# Nanobody design against a Campylobacter HP0268 family nuclease

Target sequence: MKFKLAKQTLNSKPKEVTIEEVIKILEEKKVIFLDHSNSSEDITKLVEKLNNFKVYVNTVKYGLVEDEFIYEVHIL

Starting nanobody, numbered sequentially along the chain: QVQLVESGGGLVQAGGSLRLSCAASGSDFSKLTMGWYRQAPGKQRDFLAVITSYDFTIYADSVKGRFTISRDNAKNTAYLQMNSLKVEDTAVYYCAAHDSASPDVFYWGQGTQVTVSS

Predicted starting complex, target first:
């Protein structure tokens, strides 16, 4: 299962990472930013895999166009 | 309600630098996503940069490497450092704020004029 990291420029291609890599980043940094193109179903599956943590998911918008957002995922 | 006040605009020669400031009030600044946009006459408002409450940044490709967004939560202020300015950077620059608790609401400043002369 793969996830796309949030882009740091609008026209770049999102980096793909495995769910194991996502979990590792979260364990180390407590937060990860995921691209809007990840489906809501995949975000839900990520949260389910993190059932040993308190998990918070925010949608961070940076514009008014529907795809101008990223997911912010936190663990506690 | 969030209120935003931009400052630091003005006239500058090509190749020069300016730093824009955006002072925010009326909400917990540390939870806001802060952004900078610009609008030239006859054009649509263009995204430049955003910084999240966890300091993740996104830039428009046209300004990456020349512009830097930053924030100072102690001063409730976001900044846009603009280096290597070009005549095409001439525009009104707007600060924007977004609180994820109100996902469809963006707050906008009144704008500050930046004019780059050759």
């Amino acid at each position: 299962m793969k996830f796309k990291l949030a882009k740091q420029t609008l026209n770049s291609k999102p980096k793909e990472v495995t769910i194991e890599e996502v979990i590792k980043i979260l364990e180390e940094k407590k937060v990860i930013f995921l691209d809007h193109s990840n489906s809501s179903e995949d975000i839900t599956k990520l949260v389910e895999k993190l059932n040993n943590f308190k998990v918070y998911v925010n949608t961070v918008k940076y514009g008014l166009v529907e795809d101008e957002f990223i997911y912010e995922v936190h663990i506690l | 309600q969030v209120q935003l006040v931009e400052s630091g605009g003005g006239l500058v020669q090509a190749g020069g630098s300016l730093r824009l400031s955006c002072a925010a009030s009326g909400s917990d600044f540390s939870k806001l996503t802060m952004g900078w946009y610009r609008q030239a006459p006859g054009k649509q408002r263009d995204f430049l940069a955003v910084i999240t409450s966890y300091d993740f940044t996104i830039y428009a490709d046209s300004v990456k490497g020349r512009f830097t967004i930053s924030r100072d939560n102690a001063k409730n202020t976001a900044y846009l450092q603009m280096n290597s300015l070009k005549v095409e950077d001439t525009a009104v620059y707007y600060c924007a704020a977004h609180d994820s608790a109100s996902p469809d609401v963006f707050y906008w400043g009144q704008g500050t004029q930046v004019t780059v002369s050759s």

All structures and outcomes here are computed predictions, not measurements.

## T52L

The T52L mutant is predicted to bind the target about as well as the starting design. In CDR2, threonine rests against target F33, whereas leucine reaches target V60 and I70, and binder S53 gains a hydrogen bond to target E72. The exchange brings no clear benefit, so the starting design remains the current lead.

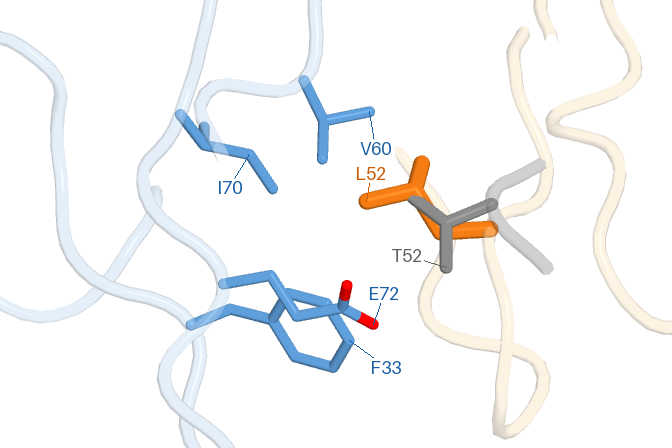
T52L with target F33, V60, I70 and E72; close-ups show the old side chain in gray, the new one in orange and target residues in blue. In every panel, a dashed line is a polar contact in that particular model; the text follows the consensus of the predictions, so the two can differ.

## F56Y

Applied to this binder, F56Y is predicted to be detrimental to binding. The CDR2 phenylalanine lies against target A6, Q8, F33 and I70. Tyrosine adds hydrogen bonds to the backbone of A6 and K7 but loses the Q8 contact, and the salt bridge from binder D104 to target K61 disappears. The new bonds may not repay the cost of placing a hydroxyl in a largely nonpolar site. F56 stays.

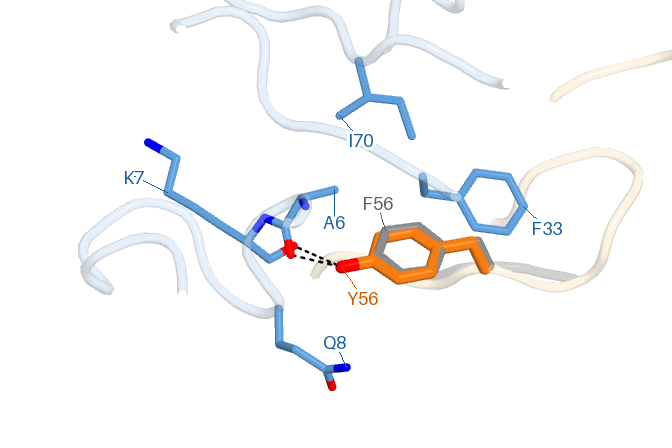
F56Y with target A6, K7, Q8, F33 and I70.

## F56G

The F56G mutant probably binds far worse, going by the prediction. No reliable bound arrangement emerges. Glycine removes the whole ring and loosens the backbone, which suggests that the packing of F56 is an important anchor.

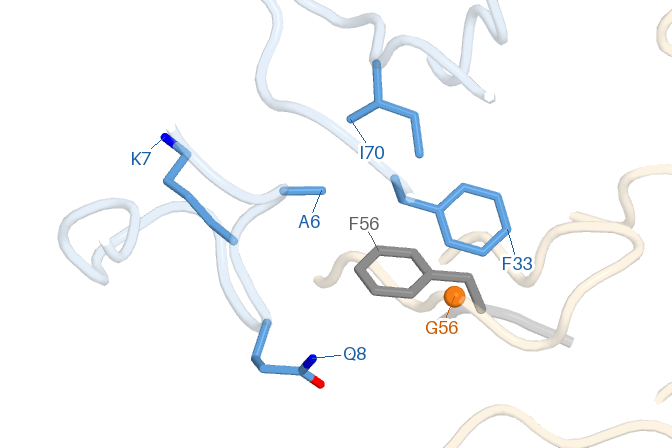
F56G with target A6, K7, Q8, F33 and I70.

## T52Q

The T52Q mutant is expected to bind far worse than the current lead, and the model cannot place it confidently on the target. Threonine touches target F33 and leucine is tolerated here, so a long side chain ending in a polar amide seems poorly suited to these hydrophobic surroundings.

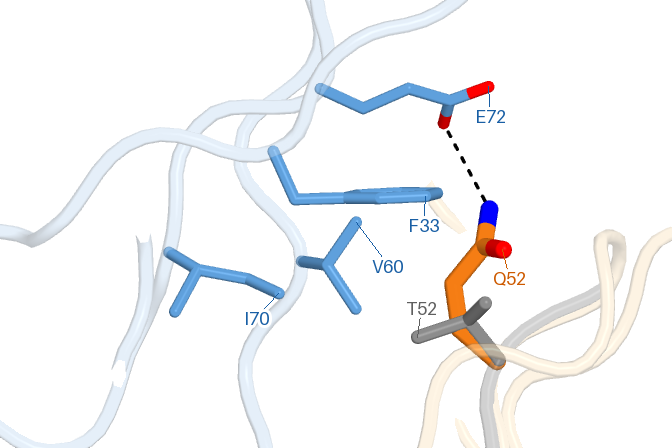
T52Q with target F33, V60, I70 and E72.

## D104E

D104E is predicted to be neutral for binding and is not kept. The CDR3 aspartate forms a salt bridge with target K61, while the longer glutamate makes no lasting contact. That bridge appears dispensable, so its loss is unlikely to explain the F56Y result.

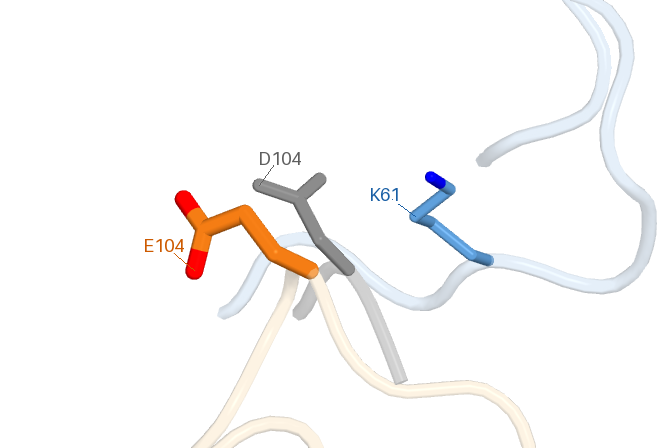
D104E with target K61.

## T52F

The T52F mutant probably binds better, according to the model, and becomes the current lead. The residue trades its contact with target F33 for V60, Y62 and I70. Binder S53 gains a hydrogen bond to target E72 and binder I58 meets target T9, while binder T33 leaves target V60. Leucine also brought the S53 bond and reached V60 and I70, so the advantage likely comes from a larger nonpolar ring that extends to Y62.

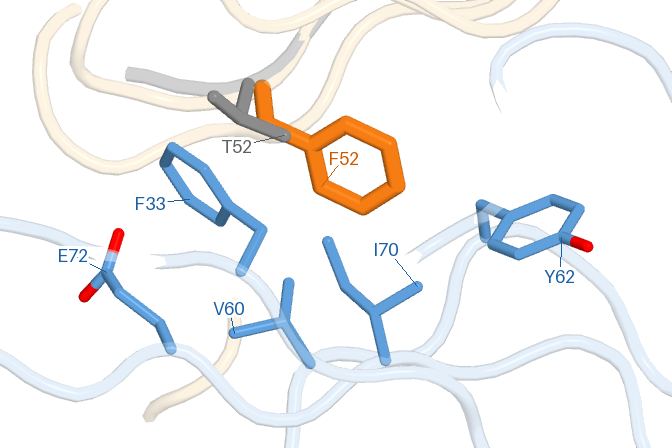
T52F with target F33, V60, Y62, I70 and E72.

## I58E

The I58E mutant is predicted to bind far worse than the current lead. The CDR2 isoleucine sits against target T9 and Y62, but with glutamate the complex has no dependable geometry. Burying a carboxylate in place of a hydrocarbon side chain is probably too costly.

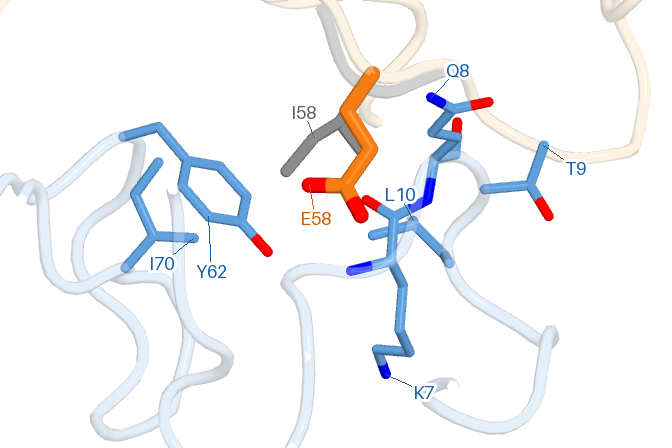
I58E, laid onto the earlier design's pose, with target K7, Q8, T9, L10, Y62 and I70.

## Y59T

Applied to the current lead, Y59T is predicted to make little difference to binding. This CDR2 position makes backbone-to-backbone hydrogen bonds with target Q8 and L10, and threonine keeps only the Q8 pairing. New contacts, from binder Y54 to target H74 and from binder I58 to target L10, may compensate. Y59 is retained.

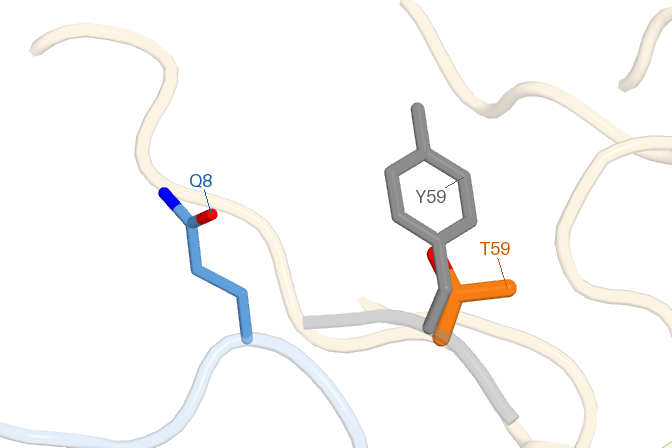
Y59T with target Q8.

## Y54L

The Y54L mutant is modelled as binding better, and it joins T52F in the current lead. Like tyrosine, leucine at this CDR2 position covers target V31 and F33, and it also touches H74. The gain comes even though binder S53 loses its bond to target E72 and binder F56 leaves target I70. A compact aliphatic side chain may simply fit this hydrophobic patch better.

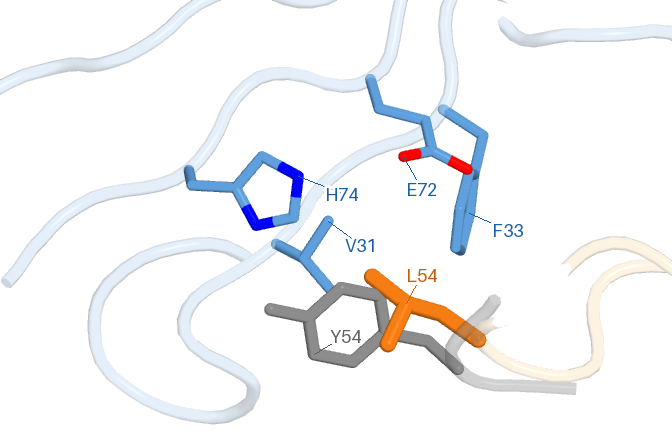
Y54L with target V31, F33, E72 and H74.

## S100W

The S100W mutant is expected to bind far worse. The CDR3 serine has no persistent contact, while tryptophan leans on target H74 and hydrogen-bonds through its backbone to target N58. Binder F52 gains target F33, but binder F47, L54 and I58 lose target L10, F33 and T9, respectively. The bulky newcomer seems to shift the binder at the expense of established packing.

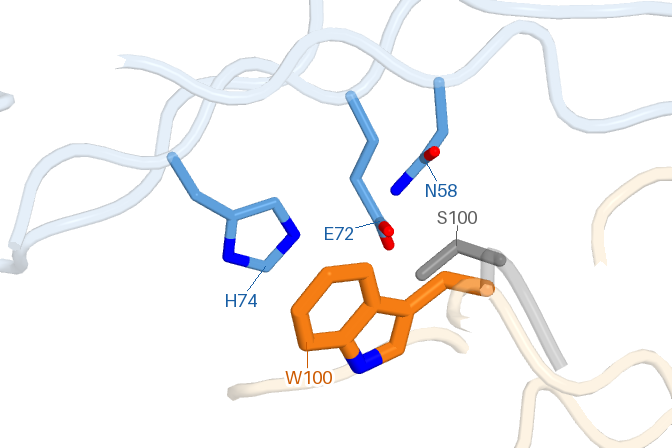
S100W, with the old binder laid onto the new pose, and target N58, E72 and H74.

## H98V

H98V is predicted to be neutral for binding, leaving the current lead unchanged. The CDR3 histidine lies along target K61 and hydrogen-bonds to its backbone. Valine only grazes that lysine, and binder F106 also loses touch with it. These K61 contacts appear to contribute little.

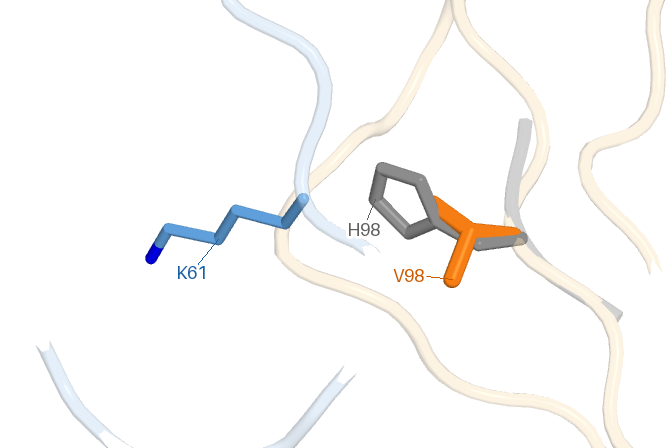
H98V with target K61.

## I58V

The I58V mutant probably binds far worse, by the model's estimate. Valine keeps the contact with target T9 but no longer reaches Y62. Since the change removes just one carbon and adds no polarity, close packing against Y62 looks important.

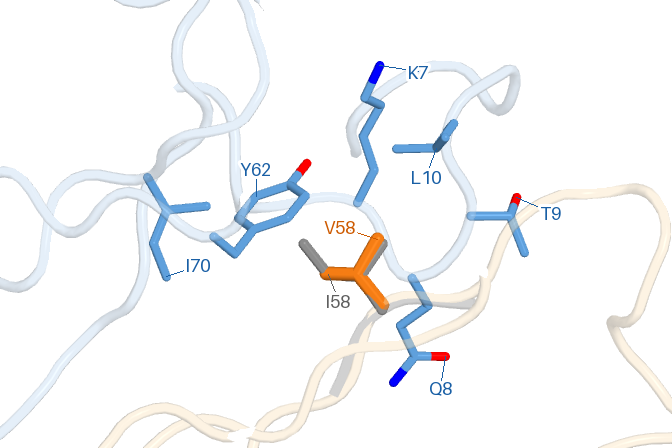
I58V with target K7, Q8, T9, L10, Y62 and I70.

## L54E

The L54E mutant is predicted to bind far worse than the current lead. Of leucine's partners, target V31, F33 and H74, glutamate retains only F33. Binder T33 regains target V60 and binder S53 regains its bond to target E72, without rescuing the design. A negative charge probably suits neither the hydrophobic patch nor the nearby acidic E72.

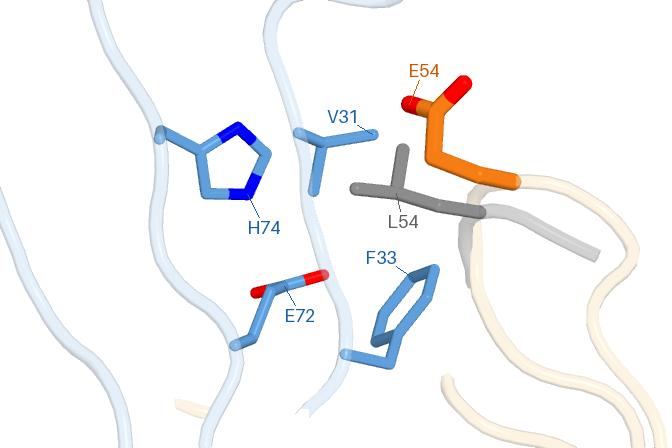
L54E with target V31, F33, E72 and H74.

## F106L

Applied to this binder, F106L is predicted to be beneficial for binding, and it enters the current lead alongside T52F/Y54L. The CDR3 phenylalanine spans target K61, Y62, G63 and L64, whereas leucine touches only L64. The backbone of binder P103 gains a hydrogen bond to target K61, while framework Y37 loses its bond to the backbone of target Y62. A smaller side chain may let CDR3 settle more comfortably, though the contacts alone do not explain the gain.

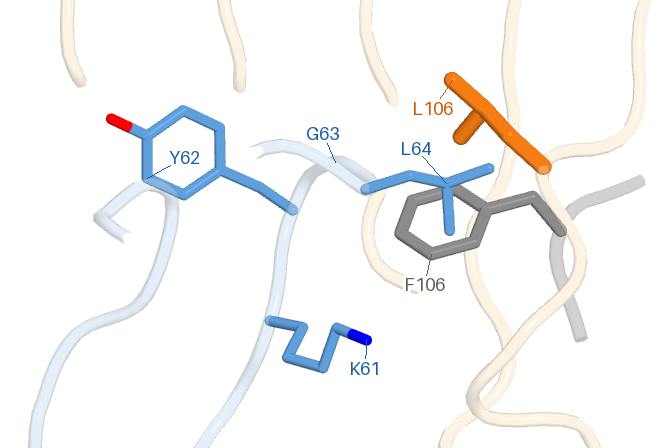
F106L with target K61, Y62, G63 and L64.

## I58W

The I58W mutant is modelled as binding far worse, with no convincing placement on the target. In the current lead, isoleucine nestles among target T9, L10 and Y62. Tryptophan is probably too large for that space, so hydrophobicity alone does not seem sufficient.

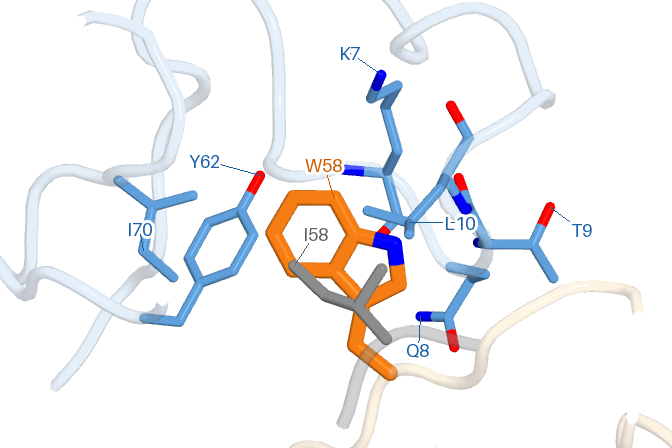
I58W with target K7, Q8, T9, L10, Y62 and I70.

## I58K

The I58K mutant is expected to bind far worse. Lysine still touches target Y62 and adds a hydrogen bond to the backbone of target K7, but gives up T9 and L10. Together with the other substitutions here, this suggests a site that needs both the shape and the nonpolar character of isoleucine.

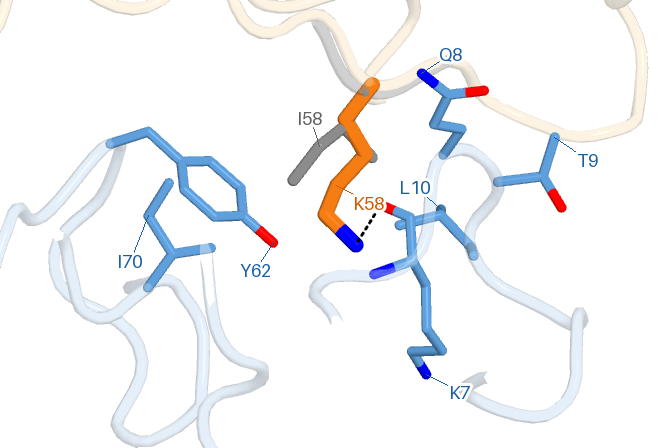
I58K with target K7, Q8, T9, L10, Y62 and I70.

## H98W

H98W is predicted to be strongly detrimental to binding. Tryptophan abandons the histidine's contacts with target K61 and lies against target Y62 and G63, while binder P103 loses its bond to K61. Because the smaller valine was tolerated on an earlier lead, crowding is a likelier cause than the missing histidine hydrogen bond.

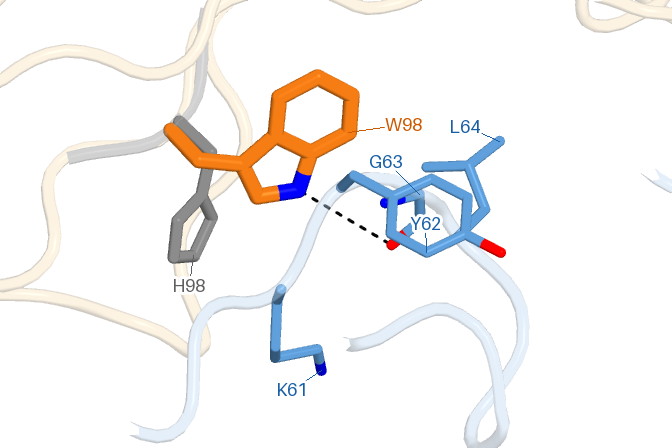
H98W with target K61, Y62, G63 and L64.

## Y59H

The Y59H mutant probably binds far worse, as computed, and is not kept. Histidine preserves the backbone pairing with target Q8 but not L10. Binder L54 and I58 lose target F33 and L10, respectively, and binder T33 moves from target Y62 to V60. Meanwhile, binder F52 gains target F33 and binder Y37 recovers its bond to target Y62. Threonine lost the same L10 pairing harmlessly, so the wider rearrangement may be responsible, but the contacts give no clear answer.

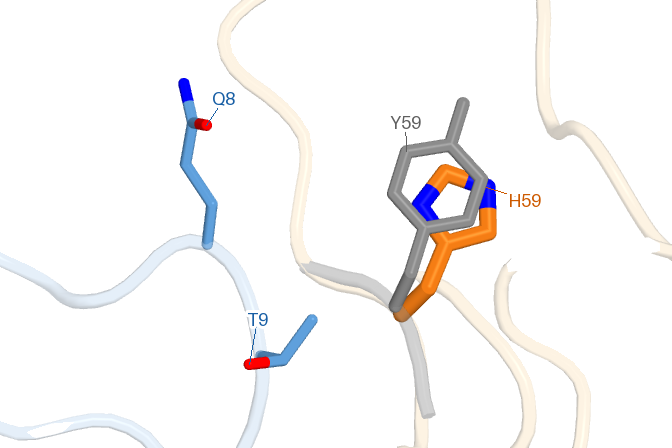
Y59H with target Q8 and T9.

## T52F/Y54L/F106L

The best design overall carries T52F/Y54L/F106L. It has a confidently modelled interface and is predicted to bind far better than the starting nanobody.

Final sequence: QVQLVESGGGLVQAGGSLRLSCAASGSDFSKLTMGWYRQAPGKQRDFLAVIFSLDFTIYADSVKGRFTISRDNAKNTAYLQMNSLKVEDTAVYYCAAHDSASPDVLYWGQGTQVTVSS

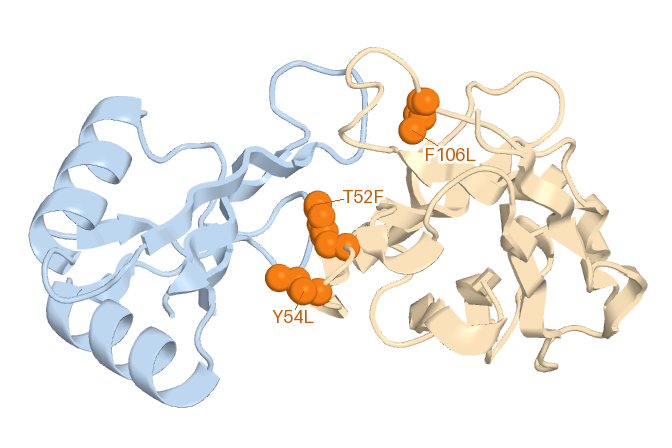
The whole final complex, with the target in pale blue, the binder in pale orange and the side chains that differ from the start as orange spheres.

## What the target wants

The predictions favor well-fitted nonpolar side chains in CDR2. These are phenylalanine at 52 against target V60, Y62 and I70, leucine at 54 on target F33, phenylalanine at 56 against target A6, K7, Q8 and F33, and isoleucine at 58 among target T9, L10 and Y62. In CDR3, they favor leucine over phenylalanine at 106, beside target L64.

Binder Y59 pairs with the backbone of target Q8 and L10, and tolerates threonine but not histidine. Binder T33, F47 and V50 surround target Y62, and framework D61 and K64 meet target N11 and T9, respectively, although none of these binder positions was varied. The bonds from binder H98 and D104 to target K61 appear optional.

The predictions argue against glutamine at 52, glutamate at 54, adding a hydroxyl or removing the ring at 56, shrinking, enlarging or charging residue 58, and tryptophan at 98 or 100. On this surface, an extra hydrogen bond does not appear to make up for disturbed hydrophobic packing.